The target is an HD domain-containing protein from Actinomycetes, possibly a single domain of it: MVGDDAAILEAAAVLHDVGYAPNVVRTGFHPLDGALYLRSIEAPERLVHLVAHHSCAVREAQLRGLADQLAEFVDEESPIRDALWMCDLTTTPDGEPTSFQSRVEEIKQRYGPDDLVTAFIDAAAPDLSAAIDRTTARLREQVQPM

The starting design is a 68-residue minibinder: MRFKFAKELFKLIAKGDWEKAKEKLLSNYGPNNPIFQFLIKFLEENKWIREYFFSKKSKELKKKYFPF

This is the structural model for those sequences.
């Protein structure tokens, strides 16, 4: 994990939730809305695609009936994409470290068992866990993680 | 994972210390990285995003209404 990949990961981590901003909202689905906005201002294309697909957004898009629109953006299925998903899922909304299991429990408590968000997280959990496991394994193979 | 840099950047922006946040980005990756050139320009030109996403109010809204 080196220079340009670190830069794109950091930029994606900063901007991945931009689709929640009131002046950006279009569909109400923030990965798509953020990606559409960033594309409209000519953001680097790789950044746009990472924002569109962050945290297994394809599963939530399916539940919202927005899968065709999200599919216009590429899921690169790369170590950087996996790392972005892990960053998102192992951080509380306040930016503090947490575990994936604790994050899932916290989300479900906020939304309750009947909410679309809870259905999304249950459906996506295997894919999210796999991305985290791949990232963890990659980091373990480093002699000095930094 | 490498959250520490992003966390420090968020704190500087939330305090309103955008000039220090800019310095930290540039010292960490240099002025010529095109990804950070975009990020710096975007955040500089869109003060409302800095104020919205990194404020205490936005953090409270994220805890209550946003999954991620």
């Amino acid at each position: 994990m080196v220079g340009d990949d670190a830069a794109i990961l950091e930029a994606a981590a900063v901007l991945h939730d931009v689709g929640y901003a009131p002046n950006v909202v279009r569909t109400g689905f923030h990965p798509l809305d953020g990606a559409l906005y960033l594309r409209s201002i000519e953001a680097p294309e790789r950044l746009v695609h990472l924002v569109a697909h962050h945290s297994c957004a394809v599963r939530e898009a399916q539940l919202r009936g927005l899968a065709d629109q999200l599919a216009e953006f590429v899921d690169e299925e790369s170590p950087i994409r996996d790392a972005l998903w892990m960053c998102d899922l192992t951080t509380t909304p306040d930016g503090e470290p947490t575990s994936f299991q604790s994050r899932v429990e916290e989300i479900k408590q906020r939304y309750g068992p009947d909410d679309l968000v809870t259905a999304f997280i249950d459906a996506a959990a295997p894919d999210l866990s796999a991305a985290i496991d791949r990232t963890t394994a990659r980091l373990r193979e480093q002699v000095q993680p930094m | 994972m490498r959250f520490k840099f992003a966390k420090e950047l968020f704190k500087l922006i939330a305090k309103g210390d955008w000039e220090k946040a800019k310095e930290k980005l540039l010292s960490n990756y240099g002025p010529n990285n095109p990804i950070f050139q975009f990020l710096i320009k975007f955040l500089e030109e869109n003060k409302w995003i800095r104020e919205y996403f990194f404020s205490k109010k936005s953090k409270e809204l994220k805890k209550k209404y946003f999954p991620f």

The site is mostly helical. The binder's third helix lays I35, F38, L39 and F42 across a hydrophobic patch that includes target I8, V14, L15, I41, P44 and L47. Its fourth helix meets the target around V18 and A21, while lysines in its fifth form salt bridges with target D17 and D94. At the two ends of the binder, F3 rests against target C87 and the tail reaches toward target I107 and F120.

All the structures here are computed models of the complex, so every binding outcome is a prediction rather than a measurement.

## Design 1: F68V

Shrinking the binder's last residue with F68V leaves the prediction about level with the start. The phenylalanine lies among target D88, L89, I107, F120 and I121, whereas valine finds no lasting partner, and binder Y65 and P67 lose backbone hydrogen bonds. The contacts don't explain why this costs so little. The start remains the running best.

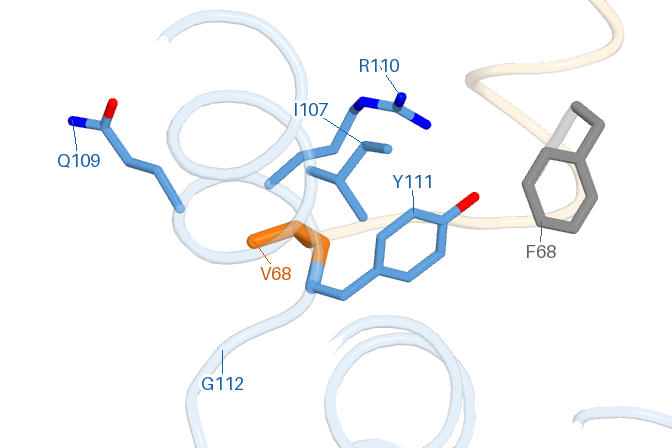
F68V, with the old side chain overlaid in gray, the new one in orange, and target residues including I107, R110 and Y111 in blue. The close-ups each come from a single predicted structure, whose polar contacts are dashed; the text follows the consensus of the predictions, so the two can differ.

## Design 2: P67S

P67S, next door in the tail loop, comes out neither ahead nor behind in the prediction. Serine gives up proline's contacts with target Y111 and V117, meets Y20 instead, and keeps the backbone hydrogen bond to R103. The tail seems to trade one arrangement for an equivalent one, and the swap is not kept.

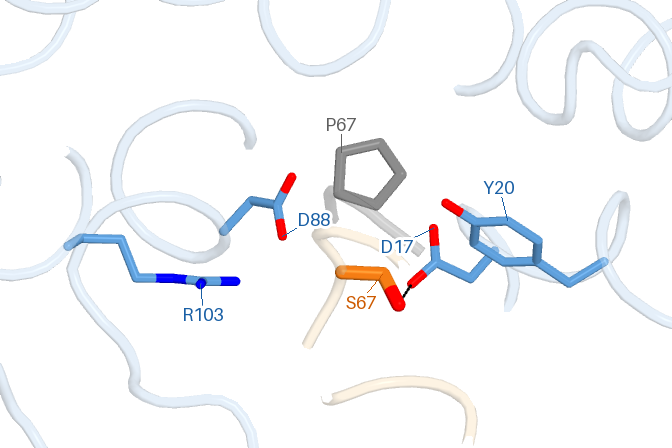
P67S overlaid near target D17, Y20, D88 and R103.

## Design 3: F38A

F38A, in the third helix, is expected to reduce affinity. The ring sits against target I41, A43, P44 and L47, and with alanine the binder can no longer be placed reliably. A methyl group is probably too small to cover this hydrophobic patch, so F38 stays.

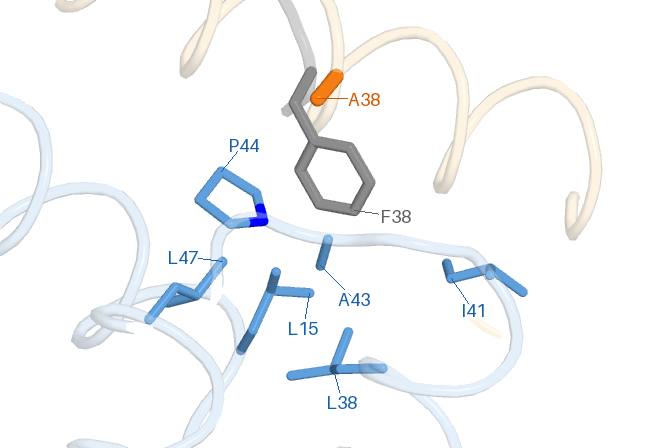
F38A among target I41, A43, P44 and L47.

## Design 4: R2M, K7Y, I35F and F38W

Together, R2M, K7Y, I35F and F38W make little difference to predicted affinity. In the third helix, F35 meets the same target residues as isoleucine (A7, I8 and P44), and W38 holds A43, P44 and L47 but not I41. Near the binder's N-terminus, M2 reaches target M1, while Y7 has no stable partner. The patch appears to accept larger rings, though the swaps could be offsetting one another. None is carried forward.

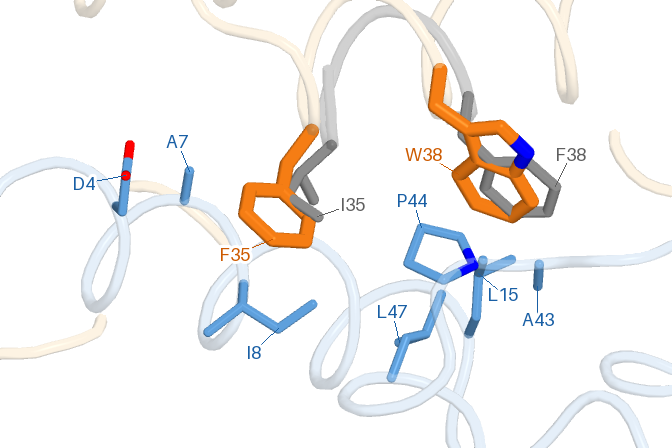
F38W and I35F beside target A7, I8, A43, P44 and L47.

## Design 5: K59Y

With K59Y in the fifth helix, the prediction hardly moves. Lysine only grazes target D94, while tyrosine lies against both P93 and D94. Aromatic rings often pair well with proline, but the added contact brings no clear benefit here, and K59 stays.

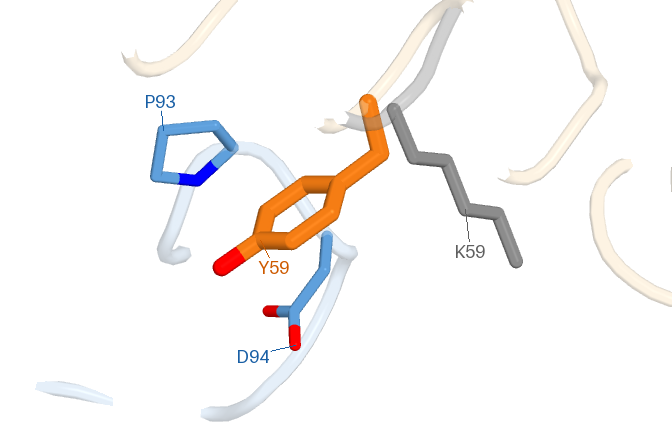
K59Y next to target P93 and D94.

## Design 6: P67F

The tail swap P67F roughly ties with the running best in the prediction. The ring only skims target D88, R103 and I107, proline's contacts are gone, and binder K62 loses its salt bridge to target D17. These losses don't account for a tie, though they fit the picture of a forgiving tail. Proline is retained.

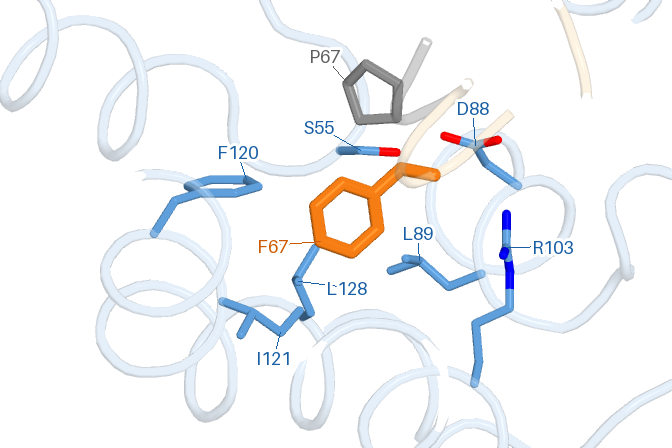
P67F overlaid near target D88, L89, R103 and F120.

## Design 7: F3M

F3M, in the N-terminal loop, is expected to leave affinity about where it is. Methionine keeps the contact with target C87 and also reaches L9. A flexible hydrophobic chain seems to serve as well as a ring, and the running best is unchanged.

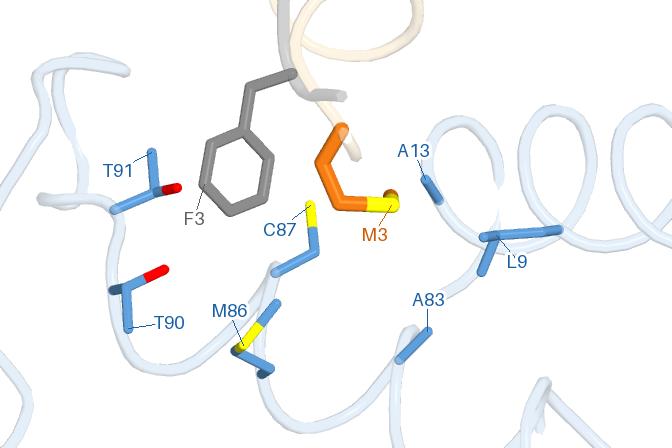
F3M with target L9, A83, M86 and C87.

## Design 8: F10L

The modelled interface improves with F10L, in the first helix. Phenylalanine makes only glancing contact with target A13 and V14, whereas leucine settles against V14. The smaller side chain may fit more easily against the target helix. Although binder F66 loses a backbone hydrogen bond to target Y111, this becomes the running best.

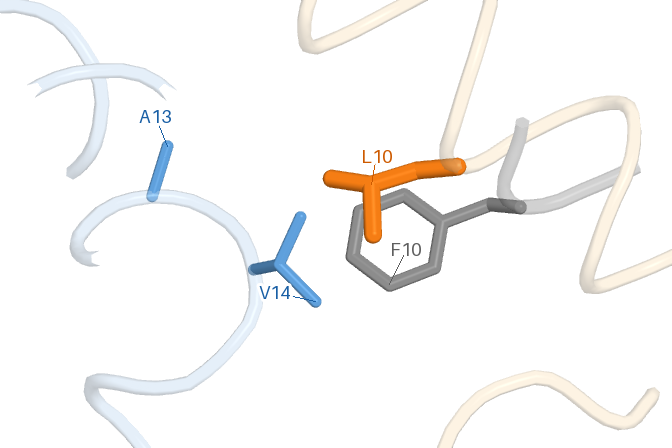
F10L facing target A13 and V14.

## Design 9: A6K, N33F, N46M and K62M

The combination of A6K, N33F, N46M and K62M comes out far behind in the prediction and is dropped. The model finds no dependable placement for this binder. Beforehand, A6 has a backbone hydrogen bond with target E10, K62 pairs with target D17, and both loop asparagines lie at the fringe. Crowding at position 6 or the missing charge at 62 could be responsible, but neither is tested alone.

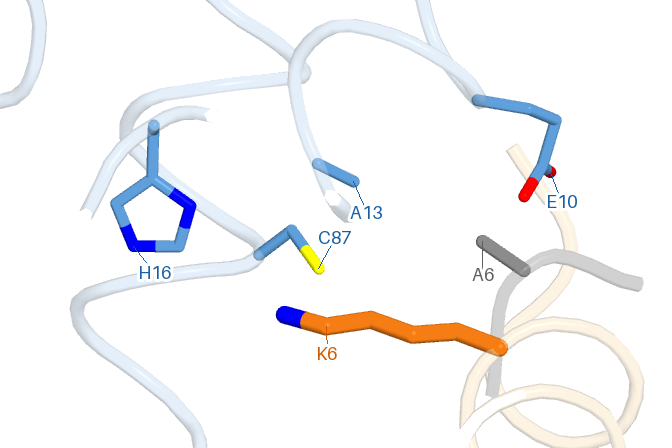
A6K near target E10, A13, H16 and C87.

## Design 10: F38V, F53I, P67Q and F68W

With F38V, F53I, P67Q and F68W, the modelled interface deteriorates sharply. No trustworthy arrangement emerges, leaving only the old contacts as clues. The swaps remove the ring facing target I41 and L47, remove another beside target V18, and alter the tail near V117 and F120. Lost hydrophobic coverage would echo F38A, but the blame can't be assigned to one swap. All are discarded.

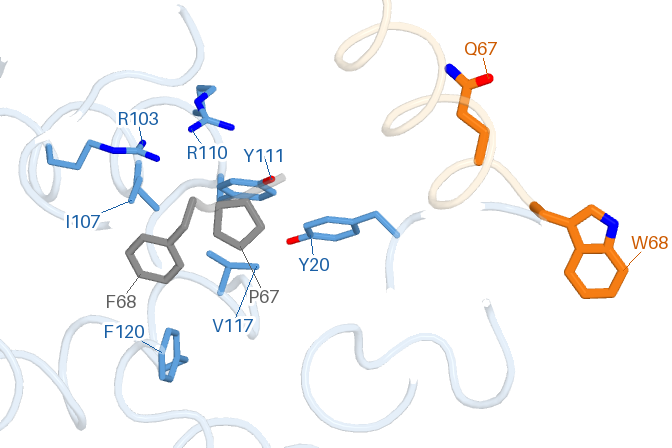
F68W and P67Q laid onto the earlier pose, near target R103, I107, V117 and F120.

## Design 11: I35W

I35W, in the third helix, keeps pace with the running best in the prediction. Tryptophan retains target A7, I8 and P44 and extends to L47, while binder L10 loses touch with target V14. There seems to be room for bulk here but little reward for it, so I35 stays.

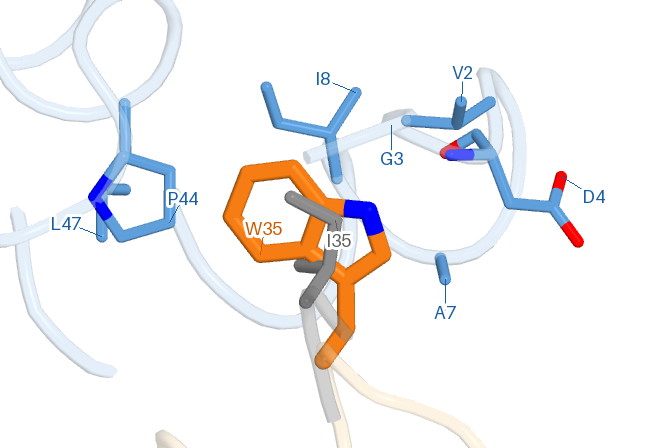
I35W against target A7, I8, P44 and L47.

## Design 12: F66V

Predicted affinity is essentially unchanged by F66V. Phenylalanine leans on target Y20 and has a backbone hydrogen bond with R110, while valine merely brushes Y20 and Y111. Binder K63 also loses its salt bridge to target D94. The tail again appears tolerant, and the swap is left behind.

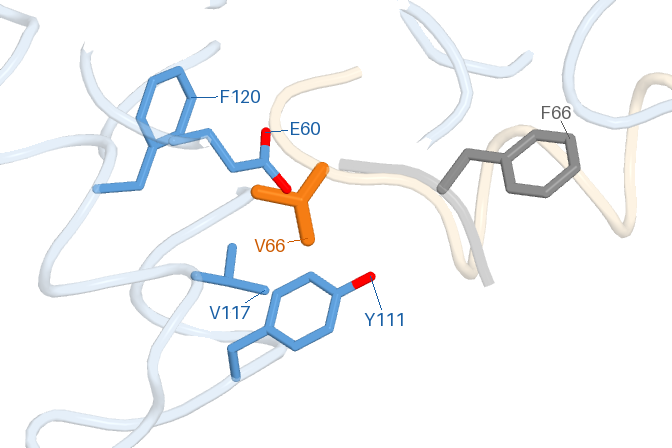
F66V overlaid near target Y111, V117 and F120.

## Design 13: Y52F

Y52F, in the fourth helix, is expected to enhance affinity greatly. In the running best, the tyrosine has no consistent target contact, but phenylalanine nestles against target Y20 and A21. Burying a hydroxyl without a partner is costly, so removing it may let the ring move in. Distant contacts shift too, with binder M1 gaining target A83, so the benefit may not all be local. Y52F joins F10L in the running best.

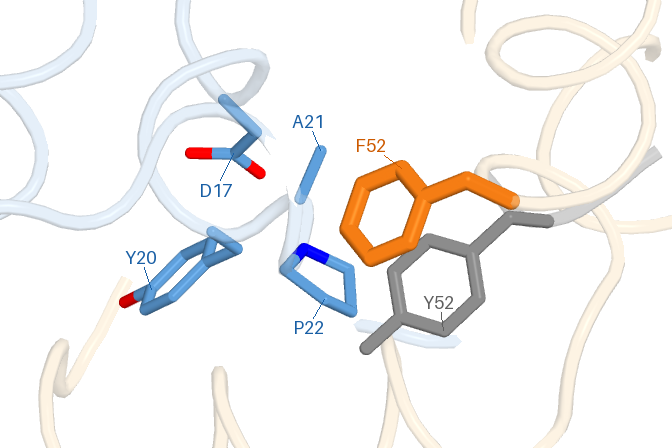
Y52F beside target D17, Y20, A21 and P22.

## Design 14: F53L

The neighbouring swap F53L comes out ahead in the prediction and is carried forward. Local contacts don't explain it: phenylalanine rests on target L15 and V18, and leucine touches that area only lightly. Elsewhere, binder R2 gains a salt bridge to target E10, and binder I49 meets target Y37. Perhaps the smaller residue lets the rest of the binder seat better.

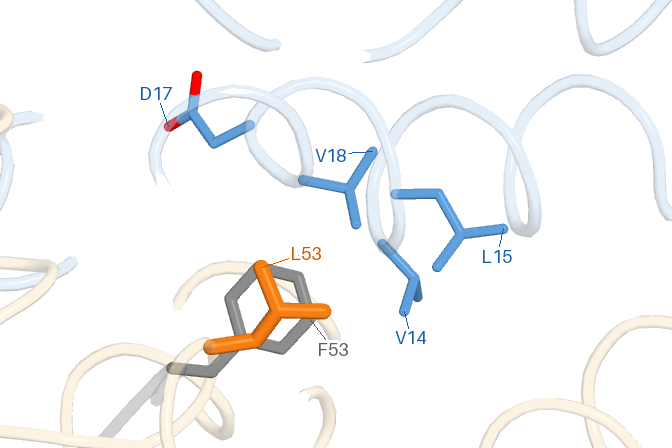
F53L with target V14, L15, D17 and V18.

## Design 15: K7F

K7F, in the first helix, falls behind in the prediction. In the running best, this lysine lies along target C87 and hydrogen bonds to T90 and T91. Phenylalanine preserves the C87 contact, but its ring cannot supply those bonds, which probably explains the setback. K7 stays.

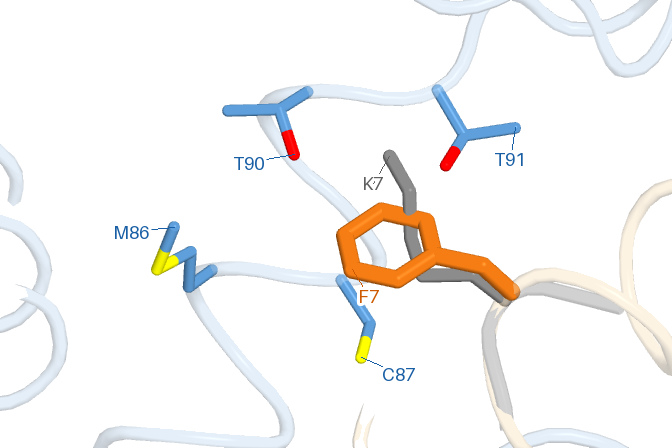
K7F next to target M86, C87, T90 and T91.

## Design 16: L10I

L10I is expected to reduce affinity substantially. Leucine now fits against target A13, C87 and T91, while isoleucine scarcely reaches A13 and V14, and the salt bridge from binder R2 to target E10 disappears. The two residues are isomers, so shape is the likely cause: isoleucine branches closer to the backbone, which may disturb how the first helix sits. Leucine is kept.

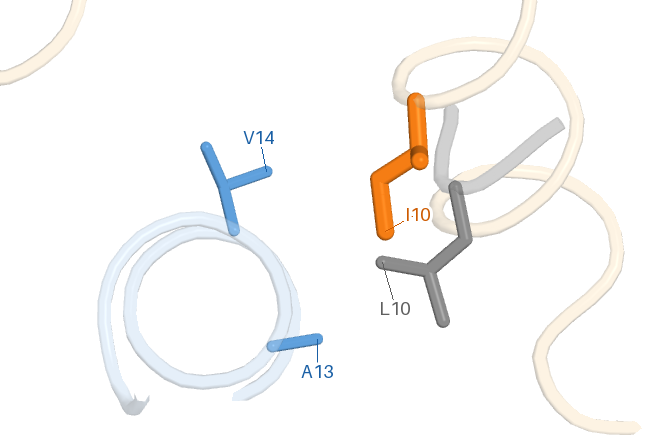
L10I overlaid beside target A13 and V14.

## Design 17: F3I, F5L, F36I and S58F

Combining F3I, F5L, F36I and S58F improves the modelled interface. In the fifth helix, F58 reaches target D17 and Y20, where serine has no regular contact. I3 keeps target M86, C87 and L139 but loses A83, L5 stays on E10, and I36 sits more firmly on A7. Binder R2 loses its salt bridge. The new ring is a plausible contributor, but the credit belongs to the group, and all four swaps are kept.

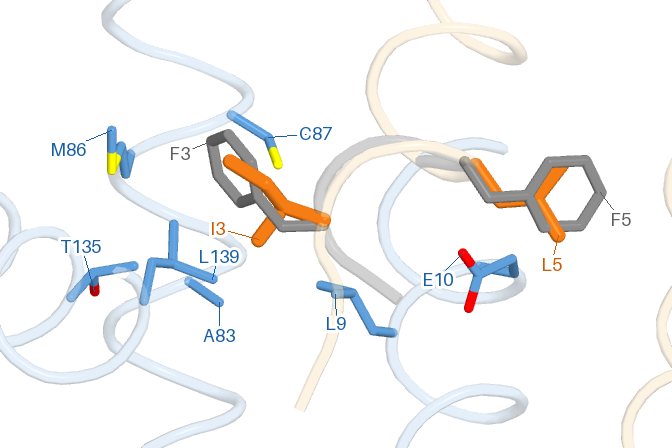
F3I and F5L near target E10, M86, C87 and L139.

## What this target wants

Design 17 is the best overall and comes out far ahead of the start in the prediction. It carries F3I, F5L, F10L, F36I, Y52F, F53L and S58F: MRIKLAKELLKLIAKGDWEKAKEKLLSNYGPNNPIIQFLIKFLEENKWIREFLFSKKFKELKKKYFPF

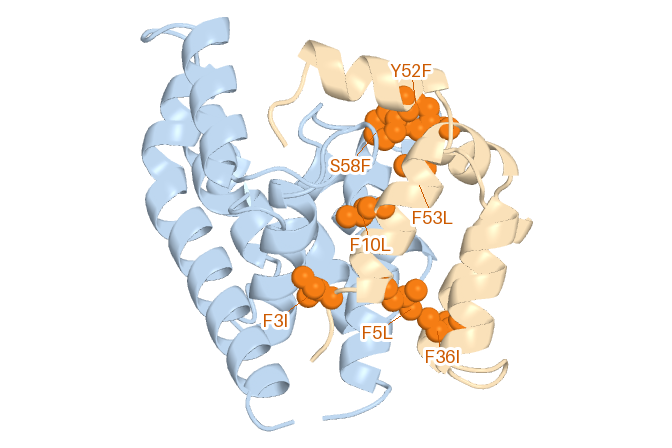
The whole final complex, with the target in pale blue, the binder in pale orange, and side chains that differ from the start as orange spheres.

The predictions favor a hydrophobic face on the binder's third helix, where I35, F38, L39 and F42 cover the target around I8, L15, P44 and L47. Position 38 appears to need a large side chain, while extra bulk at 35 adds little.

Along the target stretch from A13 to P22, fit seems to matter more than size. The favored binder residues are leucine at 10 over phenylalanine or isoleucine, phenylalanine at 52 over tyrosine, and leucine at 53 over phenylalanine. Aliphatic residues at 3, 5 and 36 with a ring at 58 are supported only as a set.

Polar contacts border this surface. The predictions favor lysine at binder position 7, bonding to target T90 and T91, and the best model retains salt bridges from binder K62 to target D17 and from binder K59 and K63 to target D94, though their individual value is not established.

The swaps to avoid, on these predictions, are F38A, K7F and L10I, along with the combinations in designs 9 and 10. The binder's tail touches the target extensively, yet no single swap tried at positions 66 to 68 appreciably changes the expected affinity.